Q: The target is Endonuclease-8 from Actinomycetes, possibly just one domain of it. Its sequence is: MRLDAAIGKLRLAAVPEGHSIHRLAARHAELFAGDKVHAASPQGRFAEGAARLAGTVLEGTEAYGKHLLHHYAGELTLHVHLGLYGKFADGPGEPPPPVGQVRLRLTSDLHWLDLRGPTACELLTPPEVAALRERLGPTRCAPTPTRPGRTPGSPAARRRSRRCCWTSPWWPARG

The starting design is a 70-residue minibinder: SVDELIARAEMLIRRMHALDRTEDYLVARYYAVPPGSEEAQELNRMVITIPDMLQETARQLEETFAALEQ

Here is the predicted structure of the unmutated complex.
Amino acid sequence: MRLDAAIGKLRLAAVPEGHSIHRLAARHAELFAGDKVHAASPQGRFAEGAARLAGTVLEGTEAYGKHLLHHYAGELTLHVHLGLYGKFADGPGEPPPPVGQVRLRLTSDLHWLDLRGPTACELLTPPEVAALRERLGPTRCAPTPTRPGRTPGSPAARRRSRRCCWTSPWWPARG
Amino acid sequence: SVDELIARAEMLIRRMHALDRTEDYLVARYYAVPPGSEEAQELNRMVITIPDMLQETARQLEETFAALEQ
Repeated sequence: MRLDAAIGKLRLAAVPEGHSIHRLAARHAELFAGDKVHAASPQGRFAEGAARLAGTVLEGTEAYGKHLLHHYAGELTLHVHLGLYGKFADGPGEPPPPVGQVRLRLTSDLHWLDLRGPTACELLTPPEVAALRERLGPTRCAPTPTRPGRTPGSPAARRRSRRCCWTSPWWPARG
Repeated sequence: SVDELIARAEMLIRRMHALDRTEDYLVARYYAVPPGSEEAQELNRMVITIPDMLQETARQLEETFAALEQ
């Protein structure tokens, strides 16, 4: 269908560069997993959530479709949905003074991370995480290609890394 | 018409990307000037305005997609 294809292409083009939730989850785990974090809400709109996160250990991260999850000790899950224009920035060492409307600032001894403009930034309990997954339905993990060799006529030697947040289509579900 | 809605979606997408790049530029400038300076304060005031413009542009884009999908 030509119109449906054009709409799909436009929707894809609307996504800002750097919105791969898989890459963000991996990056944030690289920066903070296993570390105790300090947390603040410079703009103030997530002050209670930041206070609950402060002093906790990041145990892991997860991409669930377009939703980012940080799992902290004490059964706290940070849920972020960037929408079309939310973004993260991070850097090493001591954080610079906040700029703009920073919803959440995470820091450790080695790194800082700022979140601006998300459509969702909230703490979830394990039952609430389960409810979120149920509402969103199954998602797909994108394979990360590797390029080992290209010999015609032999089995393709494909060493793909896969970052998989979810697999399996819902069977036999109908909405 | 469908052609008009497609053209509007394309324009809104370009505007969103331009606003996004402007935000990144202003943030980079903020970090390049002396902390606490008057220039830093002005840059911060400018950065603060971008999210509202992005939010409104995104709203209009979703409206345009909804119209196309009818």

Where does it sit?

A: Its two helices cover a helical stretch of the target from Ile7 to Ala14, a patch formed by Leu84, Tyr85 and Lys87, and the loop from Pro96 to Gln101. All structures here are predicted, and every verdict on binding is computed from them rather than measured.

Q: Each round mutates the template, the best design so far. What does Q55K do, given that binder Gln55 rests against target Tyr85?

A: Predicted binding is about the same, so the template stays. Lysine also lies against Tyr85, suggesting that the stalk of the side chain matters more than its tip.

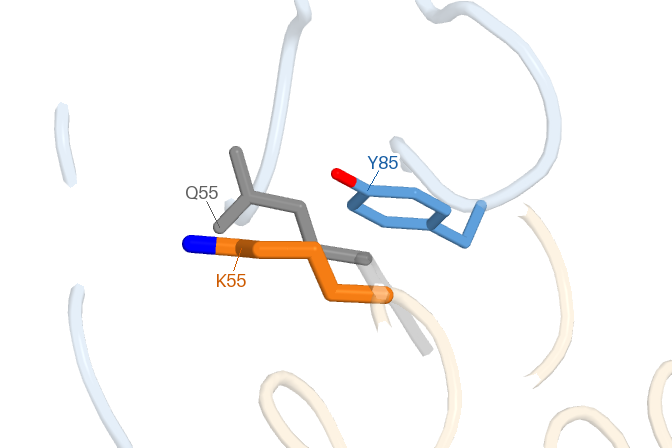
Q55K beside target Tyr85, with the old side chain gray, the new one orange and target residues blue. Each close-up shows one of several predicted models, with close polar atoms joined by dashes; the description keeps to bonds found in a majority of the models.

Q: In helix 1, binder Asp20 and Asp24 both form salt bridges with target Lys87. What about D20N with D24N?

A: The pair is expected to enhance affinity and becomes the template. Both asparagines touch Lys87, and Asn20 hydrogen-bonds to it. With binder Glu23 also beside that lysine, neutral amides may relieve crowded negative charge, though neither mutation can be credited alone.

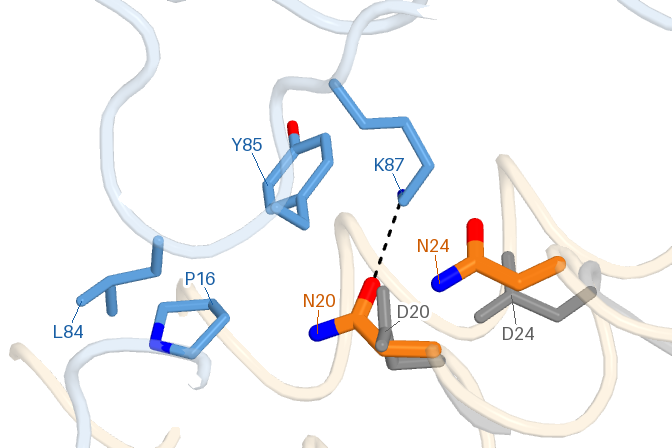
D20N and D24N with target Leu84, Tyr85 and Lys87.

Q: Binder Tyr31 touches target Pro96, Val99 and Trp112 and hydrogen-bonds to Asp114 and Arg116. What if Y31K is combined with N24Q, at the Lys87 contact?

A: That design comes out far behind in the prediction. Lys31 keeps only Pro96, and Gln24 has no steady partner. Losing the broad aromatic ring is a plausible cause, but the two effects aren't separated.

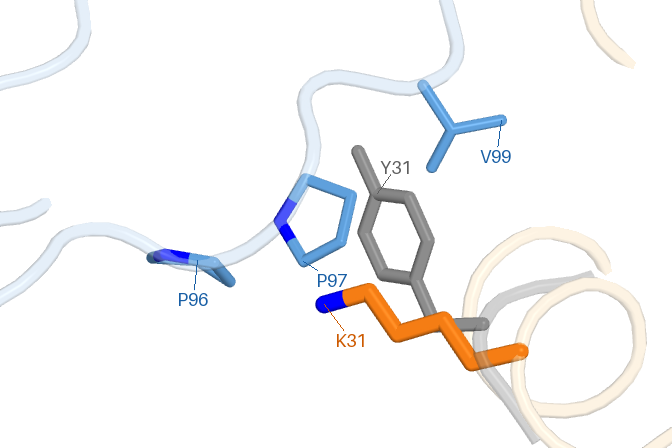
Y31K near target Pro96, Pro97 and Val99, with the old binder laid onto the new pose.

Q: In helix 2, binder Pro51 leans on target Gln101. How does P51Q fare?

A: It is predicted to strengthen binding greatly and is carried forward. Gln51 lies against target Gly100 and Gln101 and hydrogen-bonds to the Gln101 backbone, while binder Tyr30 gains a bond to the backbone of target Pro98. Glutamine probably suits this exposed backbone, and removing proline may also steady the helix.

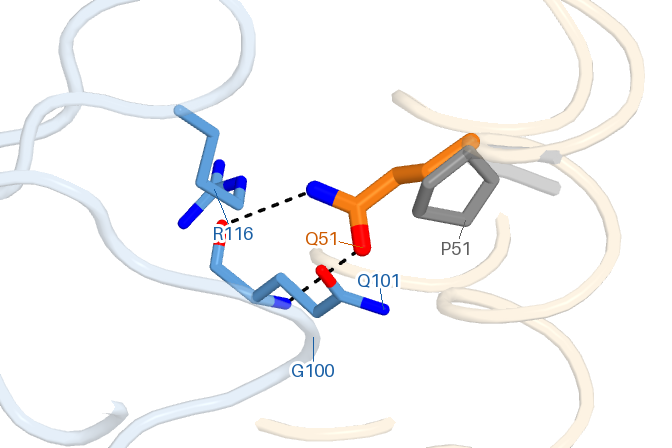
P51Q with target Gly100, Gln101 and Arg116.

Q: What about V27N with F65E? Binder Val27 contacts target Val99 and Arg116, and binder Phe65 covers target Leu10 and Arg11.

A: By the model, this version is much less likely to bind. The binder shifts, Asn27 only grazes the target, and binder His17 and Tyr30 lose their hydrogen bonds to the target backbone. Glu65 forms a salt bridge with Arg11, which apparently cannot make up for two lost hydrophobic side chains.

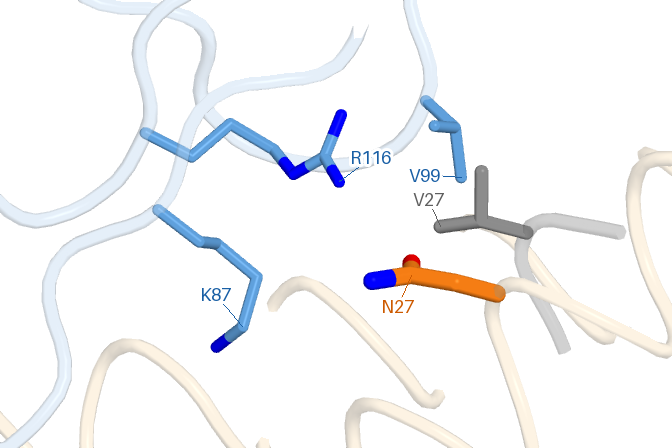
V27N with target Lys87, Val99 and Arg116.

Q: Binder Leu54 sits against target Tyr85. What happens with L54Y?

A: It is expected to reduce affinity, so leucine stays. Tyr54 still meets Tyr85, but binder Met16 loses target Leu84 and Tyr85. The rigid, bulky ring may fit this patch less easily.

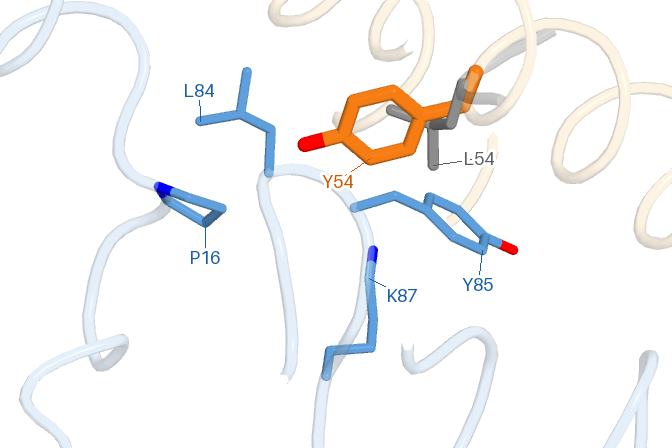
L54Y with target Leu84, Tyr85 and Lys87.

Q: And E10S with L61I? Binder Glu10 only brushes target Leu10, as binder Leu61 does target Ala14 and Leu84.

A: The prediction is essentially unchanged, and neither is kept. Ser10 remains peripheral, while Ile61 settles against Leu84. Binder Glu62 loses its salt bridge with target Arg11, so small gains and losses may cancel.

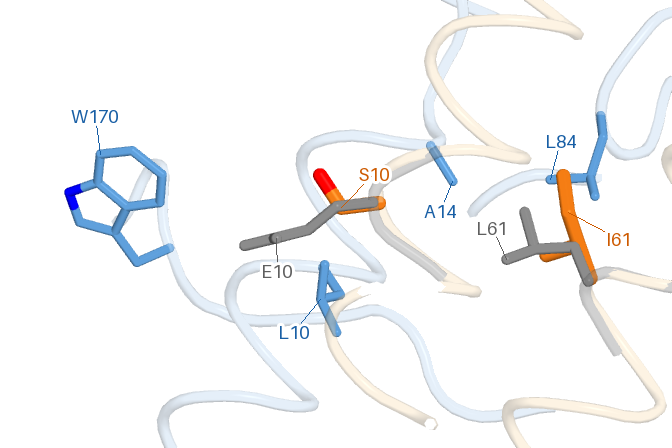
L61I and E10S with target Leu10, Ala14 and Leu84.

Q: Binder Asn44 hydrogen-bonds to the backbone of target Gly100. What does N44M do?

A: It is predicted to weaken binding and is dropped. Methionine reaches target Val99 but gives up the hydrogen bond, and binder Val27 loses Val99 and Arg116. A short polar side chain seems to suit this spot better.

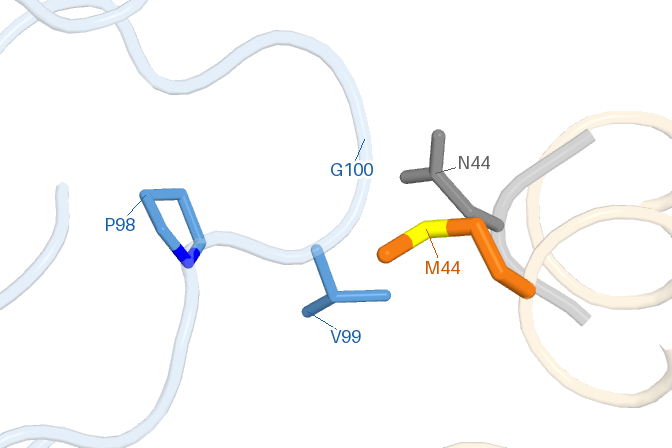
N44M with target Pro98, Val99 and Gly100.

Q: How about M16L, where binder Met16 touches target Leu84 and Tyr85?

A: It comes out level in the prediction, so methionine remains. Leucine holds only Leu84, which suggests that this position's contact with Tyr85 is dispensable.

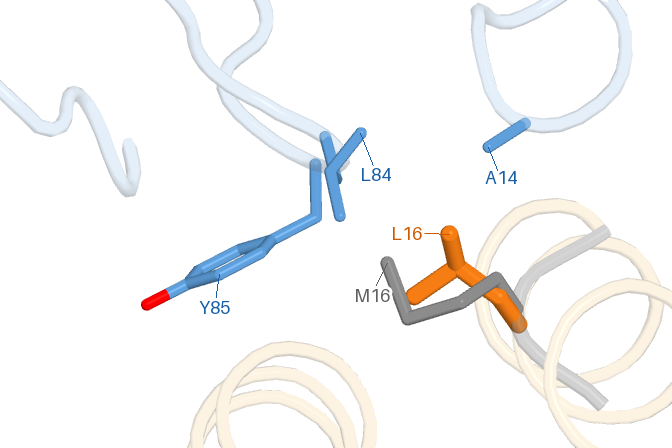
M16L with target Ala14, Leu84 and Tyr85.

Q: Binder Ala58 is tucked against target Tyr85. What comes of A58P?

A: The result is expected to be a weaker binder and is set aside. Pro58 touches both target Leu84 and Tyr85, so the contacts don't explain the loss. Proline probably strains helix 2, since it cannot donate a backbone hydrogen bond.

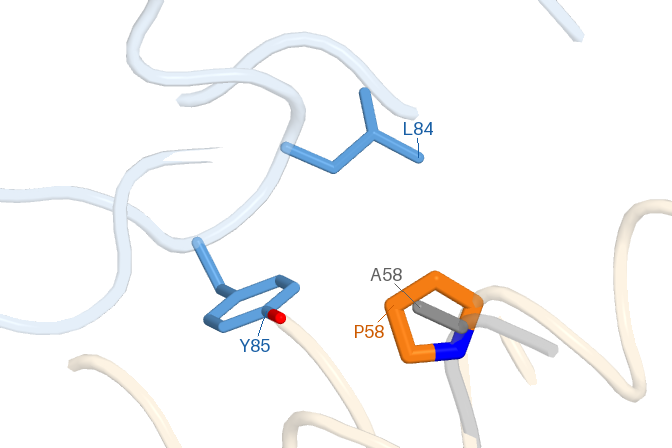
A58P with target Leu84 and Tyr85.

Q: Back at binder Leu54, against target Tyr85, what does L54M give?

A: Expected affinity holds steady, and the template stands. Met54 keeps the Tyr85 contact, so a flexible hydrophobic chain seems to fit where tyrosine's ring fits less well.

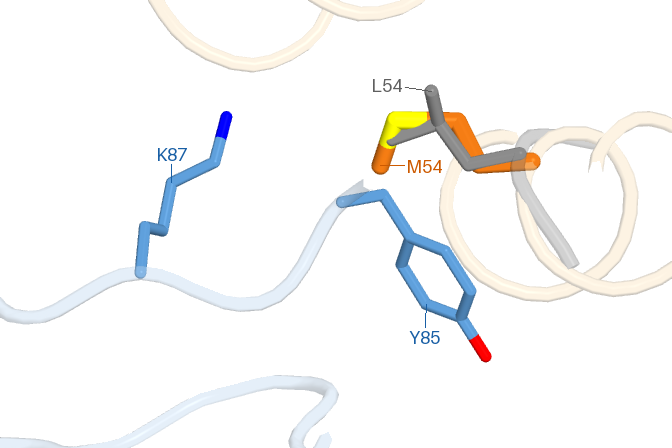
L54M with target Tyr85 and Lys87.

Q: Binder Gln51 bonds to the backbone of target Gln101, and binder Glu62 pairs with target Arg11. What about Q51R with E62R?

A: Together they are predicted to weaken binding sharply. The binder shifts, and Arg51 leaves its loop for target Arg116 and the Tyr85 backbone, close to the positive Lys87. Arg62 has no steady contact. Charge repulsion at either position could contribute.

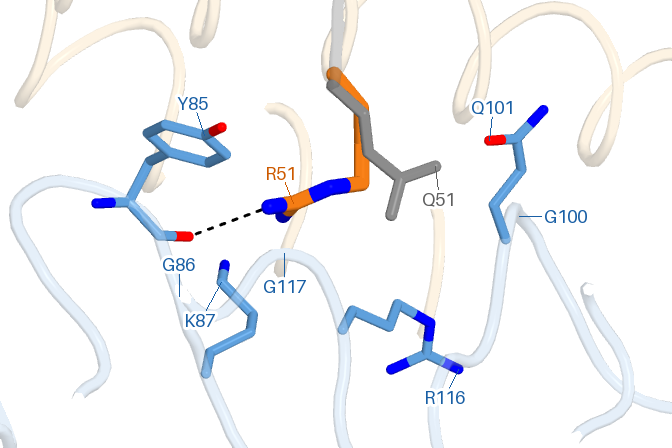
Q51R with target Tyr85, Lys87, Gly100, Gln101 and Arg116.

Q: In the template, binder Tyr31 lies against target Pro96, Val99 and Trp112. How does Y31E fare?

A: It comes out behind in the prediction, so tyrosine stays. Glu31 merely skims Pro96. This single mutation supports the idea that the site prefers a ring to a charged chain, as the earlier lysine also suggests.

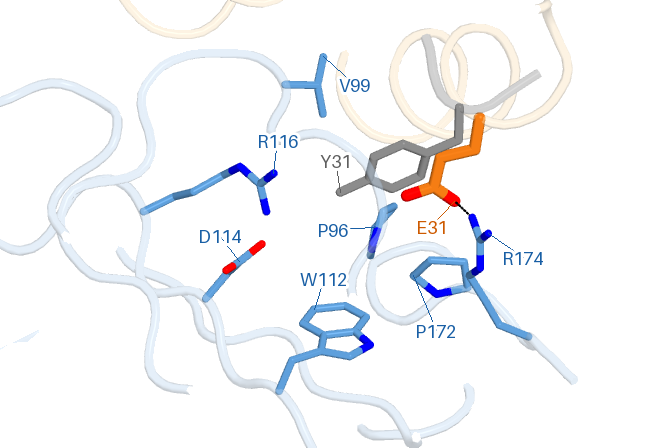
Y31E with target Pro96, Val99 and Trp112.

Q: What if I6V accompanies L54M? Binder Ile6 lightly touches target Leu3 and Leu10, and Leu54 has its Tyr85 contact.

A: Modelled binding is much the same, and neither is adopted. Val6 rests on Leu10 and Met54 on Tyr85. Both swaps preserve hydrophobic character, which probably explains the tolerance.

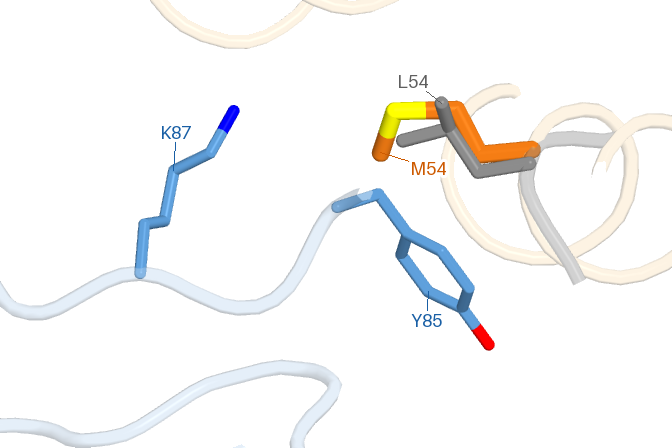
L54M beside target Tyr85 and Lys87.

Q: Binder Asn20 touches target Tyr85 and hydrogen-bonds to Lys87 and the Leu84 backbone. What does N20S do?

A: It is expected to enhance affinity and joins the template. Ser20 itself has no steady target contact. Elsewhere, binder Glu23 gains a hydrogen bond to target Tyr85, binder Tyr31 to the backbone of target Pro97, and binder Asp52 to target Gln101. The smaller residue may let the surfaces settle together better.

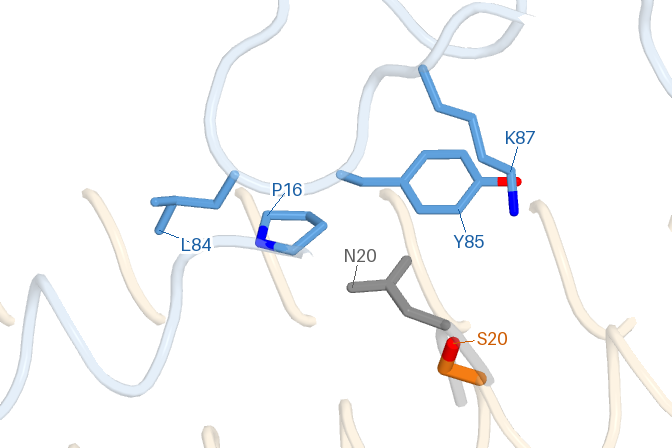
N20S with target Leu84, Tyr85 and Lys87.

Q: Binder Asn24 now meets target Pro169, and binder Leu61 meets target Leu84. What about N24Y with L61H?

A: That is expected to be a far weaker binder. Tyr24 lies against target Lys87, His61 hardly reaches Leu84, and binder His17, Glu23 and Tyr30 lose hydrogen bonds to the target. Bulk at 24, polarity at 61, or both may be responsible.

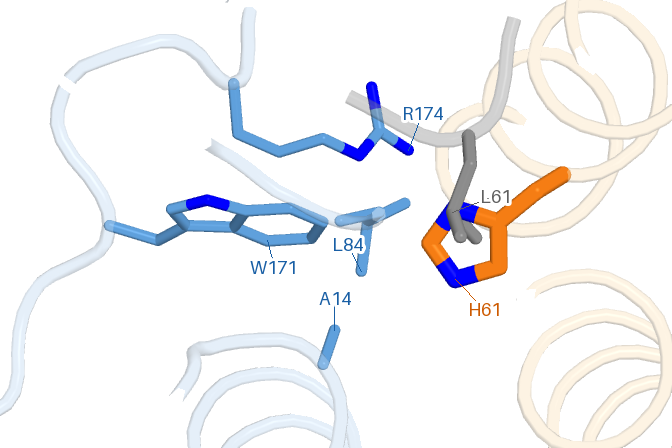
L61H with target Ala14 and Leu84.

Q: Which design is best overall?

A: The one carrying D20S, D24N and P51Q relative to the start, which it far outranks in predicted binding: SVDELIARAEMLIRRMHALSRTENYLVARYYAVPPGSEEAQELNRMVITIQDMLQETARQLEETFAALEQ

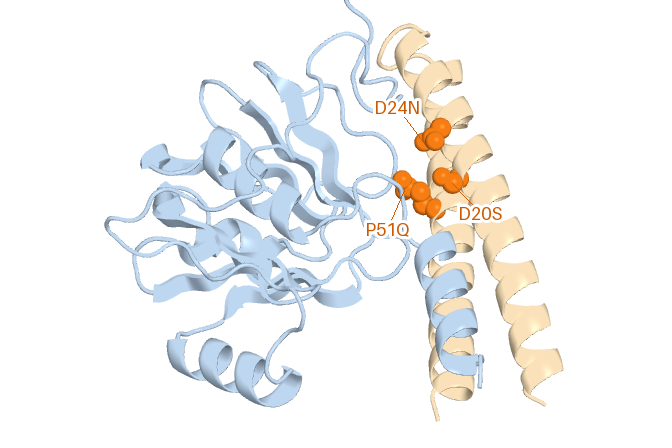
The final complex, with the target pale blue, the binder pale orange and side chains that differ from the start as orange spheres.

Q: What does this target want from a binder?

A: Along the target's Pro96 to Gln101 loop, the predictions favor amides at binder positions 44 and 51 that hydrogen-bond to the backbone, and an aromatic ring at 31. Near target Lys87, they favor a small, neutral residue at 20, with binder Glu23 keeping the salt bridge. Against target Leu84 and Tyr85, leucine or methionine serves at 16 and 54, and alanine at 58.

Paired mutations give less certain support for keeping binder Asn24, hydrophobic residues at 27 and 61, and Phe65 over target Leu10, with acidic residues facing target Arg11.

The predictions disfavor proline at 51 or 58, methionine at 44, tyrosine at 54 and charge at 31, and possibly bulk at 24 or arginine near the target's own positive charges.